The target was a bacterial octanoyltransferase, with the sequence: MINEIVTKKFDAPQDYIEFSHIQENIHADVLKTGSPGYLLFLEYKDIFTIGRFAKNIDAKVDFIKSSRGGDITFHGIGQLIIYPILNIKSLGISLREYIDLMHNFLINFLNSKNISATRNKKGPGLWVDNHKISFLGVAVKKGITLHGISININCNLKNFKLINPCGDSNINVGNLRNLQNIKKEVLIQELENFFKKELSLYIS

The starting binder was a nanobody (VHH) of 115 residues: EVQLVESGGGLVQTGDSLRLSCAASGSTSGIRIMAWFRQAPGKQRELVARVGSDGYTYYADFAKVRFTISRDTAKQTVYLQMSSLRPEDTAVYYCAVVLTRERYWGQGTQVTVSS

Modelled complex:
């Protein structure tokens, strides 16, 4: 079952709108075939997106509405994005457990690099040394997950200053500089391994 | 290392109740998930129920109504209260825990439900 999850890696930066169609096609394939799912790795061309739970819309930037959870955020080159498109209903994983899984696999990966990341009770995402380095925003449609989690490795932090991420002007956003010297393909392979390991703890 | 010891299994009749217990010992700090699985003869092992460190529970569909999982953090023990037992509940029931990144299994306890 875990070995049946198809990993797709998108080397070129993606257009957000164009990729939303790719993601919906993959979602439809999972629904139609009963596949356990896909694990997508990508980066976006620079874009601001706003999720379903936006509390504070700042008119300083152009943004695109997204079906994901969460508030306004920035995506761009140097931010690695991980989208699991999984039928969590058929896998026997609740949404709450899925949110925990998404944080934990990344915490475990970062710990393997001697990076101590923590969750914050105020919202989803991961912090290192009081800097937010990972953003999580998901959706579930017909029991199948959409969107996922990001890792800031070498993204343009100035773009985060143009918005109030998670509706909070006091959030410091950072990069994981000690990951910048790892080849992207190695990083993706390790992240895939940690994700599949964490998933295995919930299913047979 | 964590060791798991299940107890409470046995032979019962349709409609009876049983309470399974699983005590965890050894390096038990940081147990994230405690769970019960079952395996009937000739079938794959399947989840019955899980409980997290914050008390959140998840049940397989067949277990939602008739079974209750709970944990006692002080005793590092997980329980499965089974009611209205049916012959199709006949299986070896396994305790499992997730510690950090690894899942550990108990030896299993037999539950047999006669008509």
């Amino acid at each position: 079952m875990i070995n049946e999850i198809v990993t797709k890696k998108f080397d070129a930066p993606q257009d957000y709108i164009e990729f939303s169609h790719i993601q919906e096609n993959i979602h439809a394939d999972v629904l139609k075939t009963g596949s356990p799912g896909y694990l997508l790795f990508l980066e976006y061309k620079d874009i601001f997106t706003i999720g379903r739970f936006a509390k504070n819309i700042d008119a300083k930037v152009d943004f695109i509405k997204s079906s994901r959870g969460g508030d306004i955020t920035f995506h761009g080159i140097g931010q690695l994005i991980i989208y699991p498109i999984l039928n969590i209903k058929s896998l026997g994983i609740s949404l709450r457990e899925y949110i925990d899984l998404m944080h934990n696999f990344l915490i475990n990966f970062l710990n393997s690099k001697n990076i101590s990341a923590t969750r914050n009770k105020k919202g989803p995402g991961l912090w290192v040394d009081n800097h937010k380095i990972s953003f999580l925003g998901v959706a579930v449609k017909k029991g199948i997950t959409l969107h996922g989690i990001s890792i800031n490795i070498n993204c343009n932090l100035k773009n985060f200053k143009l918005i109030n991420p998670c509706g909070d002007s006091n959030i410091n956003v950072g990069n994981l500089r000690n990951l910048q010297n790892i080849k992207k393909e190695v990083l993706i392979q390790e992240l895939e391994n940690f994700f599949k390991k964490e998933l295995s703890l919930y299913i047979s | 290392e964590v060791q798991l010891v299940e107890s409470g299994g046995g032979l019962v009749q349709t409609g009876d109740s049983l309470r399974l217990s699983c005590a965890a010992s050894g390096s038990t700090s940081g147990i994230r998930i405690m769970a019960w699985f079952r395996q009937a003869p000739g079938k794959q092992r399947e989840l019955v129920a899980r409980v997290g460190s914050d008390g959140y529970t998840y049940y397989a569909d067949f277990a939602k109504v008739r079974f209750t999982i709970s944990r006692d953090t002080a005793k590092q023990t997980v329980y499965l209260q089974m009611s209205s037992l049916r012959p199709e509940d006949t299986a070896v029931y396994y305790c499992a825990v997730v510690l950090t990144r690894e899942r550990y299994w108990g030896q299993g306890t037999q539950v047999t439900v006669s008509s």

The site lay mainly on helices, with some loop residues alongside, and comprised two stretches of the target: one from K89 to N108 and the other from F194 to the C-terminal S204. Residues are numbered sequentially along each chain, so the nanobody's numbers do not follow an antibody scheme. Every structure and every effect on binding described here was predicted by computation, and none was measured.

In the starting complex, the binder's CDR2 (R50, D54, Y56 and Y58) faced the target from G92 to E97, with R50 also reaching the target's Y202. From CDR1, R32 paired with the target's E198 and I33 lay against Y202. From CDR3, V98 rested on the target's L201, R101 lay against N108, E102 formed a salt bridge with K197, and R103 hydrogen-bonded to the backbone of S200, L201 and I203. The backbone of the framework residue R45 made a hydrogen bond to the target's S204. Each variant was built on, and compared with, the best design up to that point, called the parent.

The first change was D54A, in CDR2. By the model's reckoning, this variant was a far weaker binder than the parent. The aspartate had formed a salt bridge with the target's R96, and the methyl group of alanine offers an arginine neither a countercharge nor a hydrogen-bond acceptor. The variant could not be placed on the target with confidence, so its contacts were unknown, but the loss of that pairing was a likely cause.

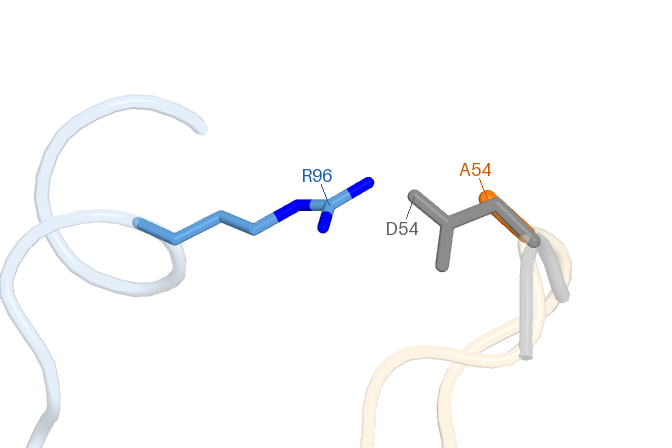
D54A near the target's R96, with the variant laid onto the parent's pose; the old side chain is gray, the new one orange and the target's residues blue. Only one of the repeated predictions is pictured each time, with dashes for its possible hydrogen bonds; the discussion ignores those that don't recur across predictions.

With R50N, also in CDR2, predicted affinity fell far below that of the parent. R50 had tied the two stretches of the site together: it formed a salt bridge with the target's E97, hydrogen-bonded to the backbone of G92 and Y202, and lay against Y202. Asparagine can donate hydrogen bonds, but it is neutral and much shorter, and probably could not span these partners. No reliable binding arrangement emerged.

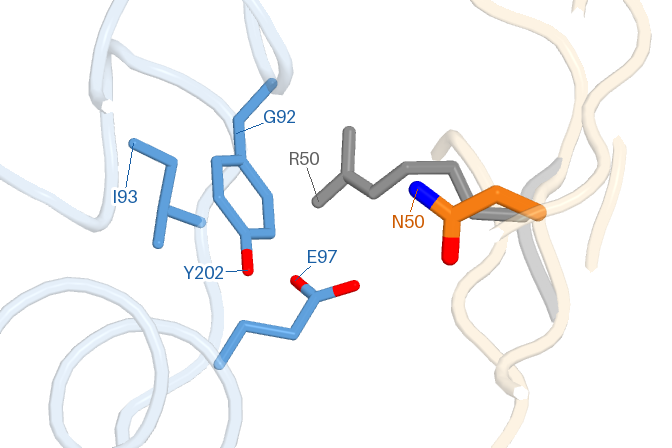
R50N overlaid on the parent's pose, with the target's G92, I93, E97 and Y202.

Relative to the parent, Y56A was predicted to bind worse. This CDR2 tyrosine had made a hydrogen bond to the target's S94 while resting against S94, R96 and E97. A flat ring can cover the hydrocarbon portions of long charged side chains, and alanine removed both the ring and its hydroxyl. The variant's position on the target was uncertain, and the result could not distinguish between the two losses.

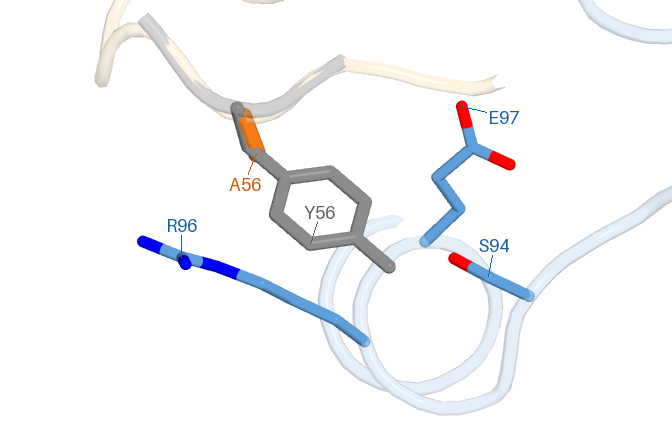
Y56A superimposed on the parent's pose, beside the target's S94, R96 and E97.

In CDR1, the R32N variant was modelled as a weaker binder than the parent. The arginine's salt bridge with the target's E198 disappeared, and the shorter, uncharged asparagine found no lasting partner. Contacts also changed at the target's C terminus, where S204 lost its hydrogen bond to the binder's R45 and gained one, through its backbone, to R103. That exchange apparently did not compensate for the missing charge pair.

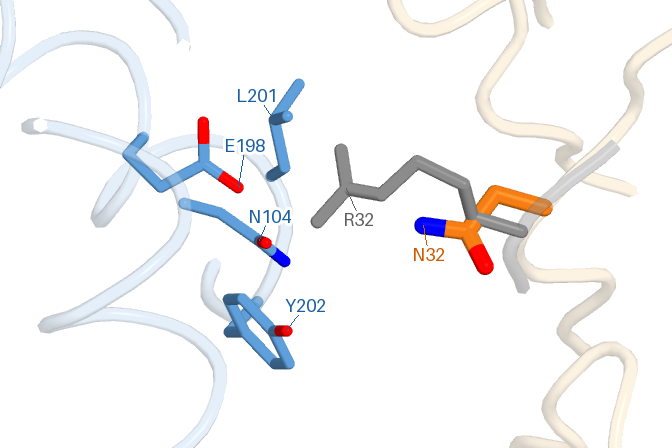
R32N with the target's N104, E198, L201 and Y202.

The next variant combined Y56H in CDR2 with R103V in CDR3, and its computed affinity was greatly diminished relative to the parent. Histidine kept a ring at position 56, though a smaller one with less reach toward the target's S94. R103 had lain against the target's L201 and hydrogen-bonded to the backbone of S200, L201 and I203, which a valine side chain cannot do. With both changes made together and no dependable model of the complex, their shares of the loss could not be separated.

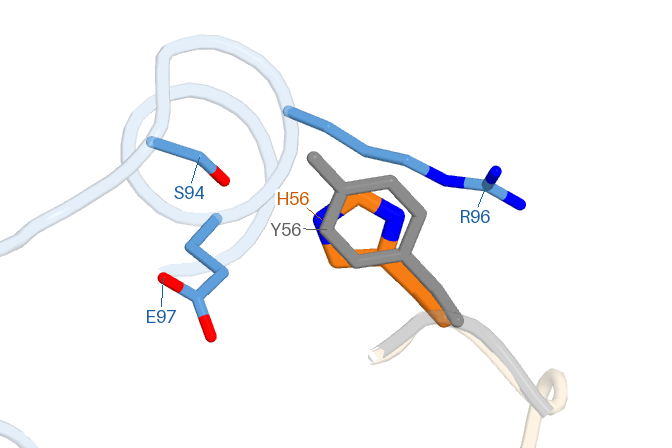
Y56H set onto the parent's pose, with the target's S94, R96 and E97.

Compared with the parent, Y56R was expected to bind less well. In principle, an arginine could donate a hydrogen bond to the target's S94 or pair with E97. It would also replace a rigid ring with a flexible chain and bring a positive charge close to the target's R96. Either drawback might have contributed, although the modelled complex was too uncertain to show which.

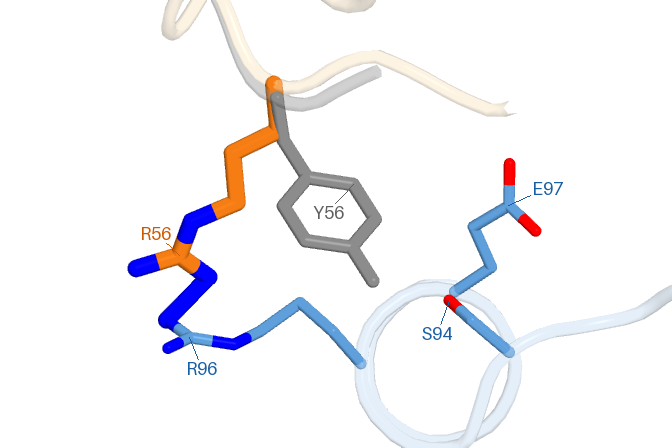
Y56R alongside the target's S94, R96 and E97.

R50K and Y56S, made together in CDR2, gave what the model judged a much weaker binder than the parent. Lysine preserved the charge that had paired with the target's E97, but lacked the broad guanidinium group with which arginine can bridge backbone sites such as G92 and Y202. Serine preserved a hydroxyl at position 56, on a much shorter side chain with no ring. The variant had no convincing placement. Keeping the charge and the hydroxyl was thus insufficient in this pair, though neither change could be blamed individually.

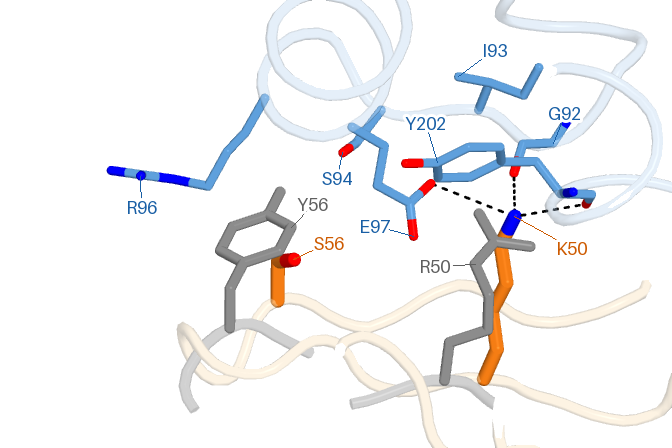
R50K and Y56S with the target's G92, I93, S94, R96, E97 and Y202.

For D54T in CDR2 together with R101K in CDR3, predicted affinity dropped steeply from the parent's. Threonine could not reproduce the salt bridge to the target's R96, while lysine kept the charge of R101 but altered the shape that had lain against the target's N108. How this variant would sit remained unresolved. In view of D54A, losing the aspartate might have been explanation enough, so little could be concluded about lysine at 101.

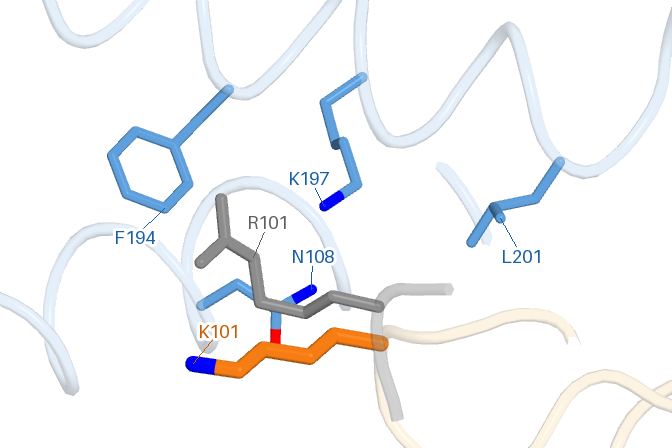
R101K with the target's N108, F194, K197 and L201.

Against the parent, the CDR3 change V98F was predicted to bind far worse. Valine had made a nonpolar contact with the target's L201. Phenylalanine is also hydrophobic, but much larger and less adaptable to a small space. Crowding was a reasonable inference, although no trustworthy structure was obtained to confirm it.

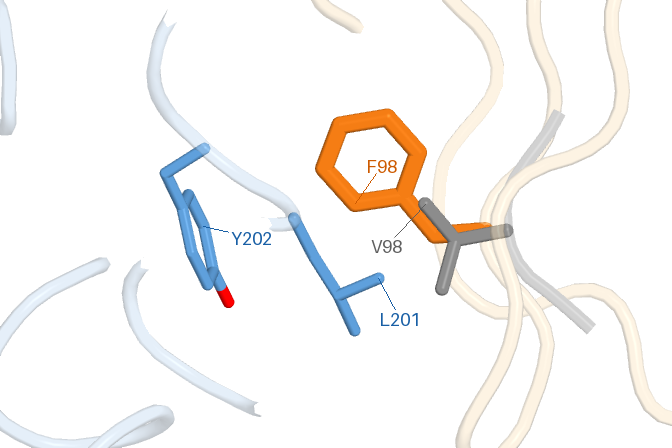
V98F next to the target's L201 and Y202.

By the model's estimate, the D54N variant bound more weakly than the parent. Asparagine has nearly the shape of aspartate without its charge, which made this an informative comparison. The salt bridge gave way to only glancing contact with the target's R96 and D100, and the binder's R45 lost its hydrogen bond to S204. The penalty was smaller than with alanine, suggesting that a polar group of similar shape had some value but could not stand in for the negative charge.

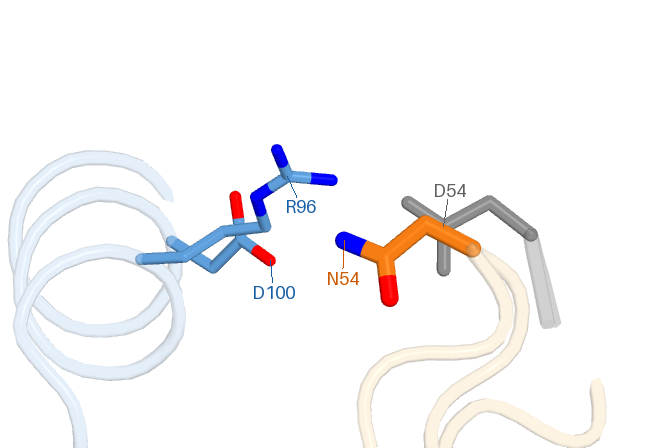
D54N with the target's R96 and D100.

Predicted affinity was lower for Y56I than for the parent. Where tyrosine had covered the target's S94, R96 and E97, the branched isoleucine only grazed S94 and had no group with which to hydrogen-bond to it. Farther away, the binder's F37 came to rest on the target's S204, while the hydrogen bonds from R45 to S204 and from R103 to I203 were lost. The change in CDR2 therefore seemed to unsettle the other side of the interface as well.

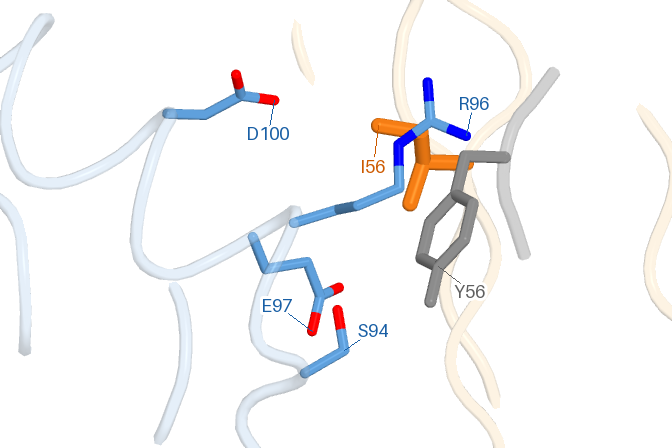
Y56I with the target's S94, R96, E97 and D100.

Versus the parent, Y56M was computed to bind worse. Methionine is longer and more pliable than isoleucine, but it has neither a flat face to lay on the target's R96 and E97 nor a hydroxyl for S94, and the model settled on no credible complex. Small, charged and hydrophobic replacements had now all fallen short, which pointed to tyrosine's combination of ring and hydroxyl as the useful feature.

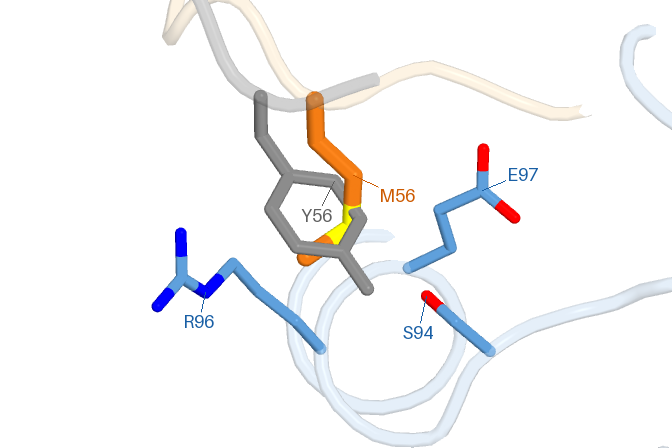
Y56M beside the target's S94, R96 and E97.

The model rated the CDR1 variant I33A a weaker binder than the parent. Isoleucine had rested against the target's Y202, whereas alanine kept no consistent contact with the target. The salt bridge between the binder's E102 and the target's K197 also disappeared. The nonpolar bulk at position 33 may therefore have helped to seat the binder as well as covering the tyrosine.

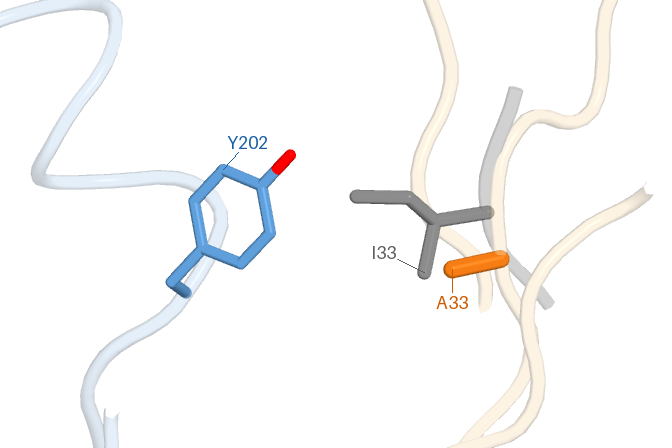
I33A with the target's Y202.

With V98I and T100G, both in CDR3, predicted affinity improved over the parent. I98 lay against the target's L201, as valine had, and the binder's position 100 only brushed L201 both before and after. Y56 no longer packed against the target's S94, but kept its hydrogen bond. These contacts did not explain the gain. Isoleucine's extra carbon may have improved the fit without the bulk of phenylalanine, or glycine may have let the loop relax; neither was tested alone. Both changes were carried forward in the new parent.

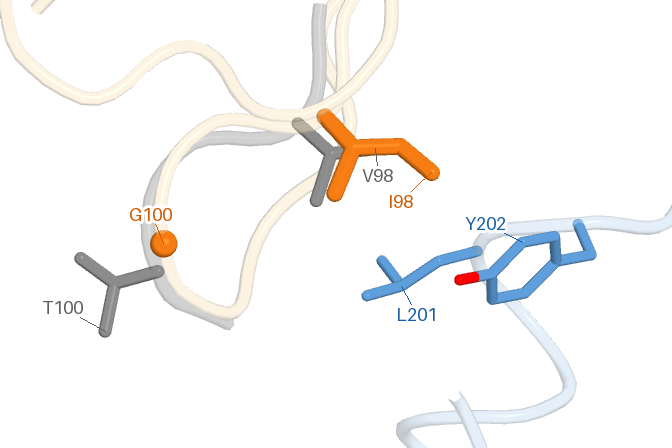
V98I and T100G with the target's L201 and Y202.

Compared with this parent, Y58S in CDR2 was predicted to bind far better. The tyrosine had by then lain against the target's G92, S94 and E97 without hydrogen-bonding to them. Serine gave up that packing and made a hydrogen bond to E97. A short hydroxyl side chain is a good partner for a carboxylate, and removing the ring may also have eased the approach of CDR2. This variant became the parent.

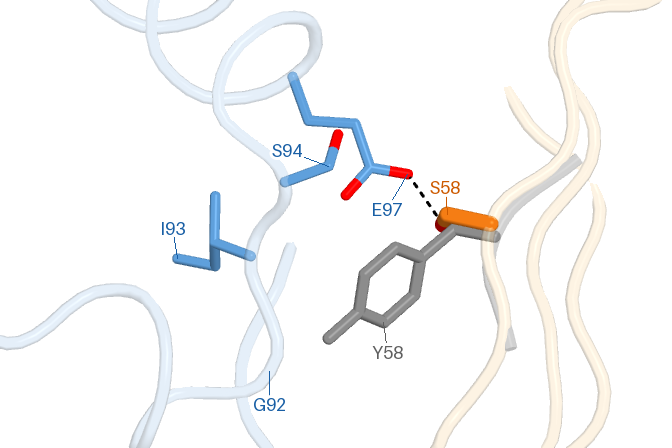
Y58S with the target's G92, I93, S94 and E97.

In the model's assessment, the S58R variant was a far weaker binder than its parent. Despite its positive charge, arginine formed no salt bridge with the target's E97; it lay against G92, and the serine's hydrogen bond was gone. The binder's Y56 traded its hydrogen bond to S94 and its contact with R96 for packing on S94. D54 gained packing on R96, and R45 lost its hydrogen bond to S204. As with tyrosine, a large side chain seemed poorly suited to this position, and serine was retained.

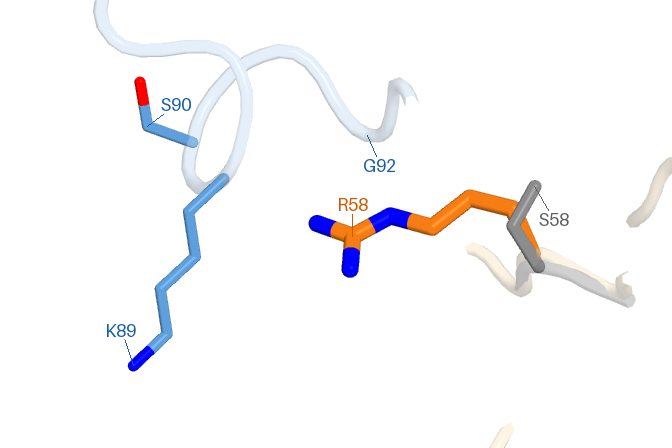
S58R with the target's K89, S90 and G92, the parent binder having been laid onto the new pose.

The best design overall carried Y58S, V98I and T100G. It was predicted to bind far better than the starting nanobody, and its interface was modelled with confidence. Its sequence was: EVQLVESGGGLVQTGDSLRLSCAASGSTSGIRIMAWFRQAPGKQRELVARVGSDGYTSYADFAKVRFTISRDTAKQTVYLQMSSLRPEDTAVYYCAVILGRERYWGQGTQVTVSS

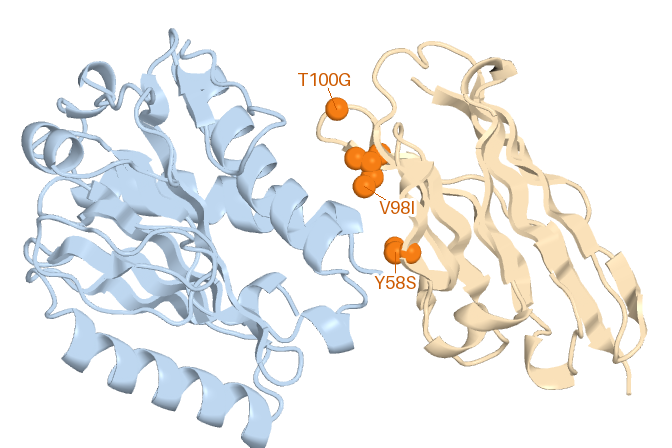
The whole final complex, with the target in pale blue, the binder in pale orange and the side chains that differ from the start as orange spheres.

Against the target's G92 to E97 stretch, the predictions favored a closely matched CDR2: arginine at 50 to link E97 with the backbone of G92 and Y202, aspartate at 54 to pair with R96, tyrosine at 56 to cover R96 and E97 and hydrogen-bond to S94, and a small serine at 58 to hydrogen-bond to E97. Toward the target's C terminus, they favored arginine at 32 opposite E198, isoleucine at 33 on Y202, and a medium-sized branched side chain at 98 on L201, best as isoleucine accompanied by glycine at 100. The binder's R45, R101, E102 and R103 completed the modelled interface, though none was changed on its own. The predictions argued against removing the charges at 32, 50 or 54, replacing the tyrosine at 56, trimming 33 to alanine, and placing a bulky side chain at 58 or phenylalanine at 98.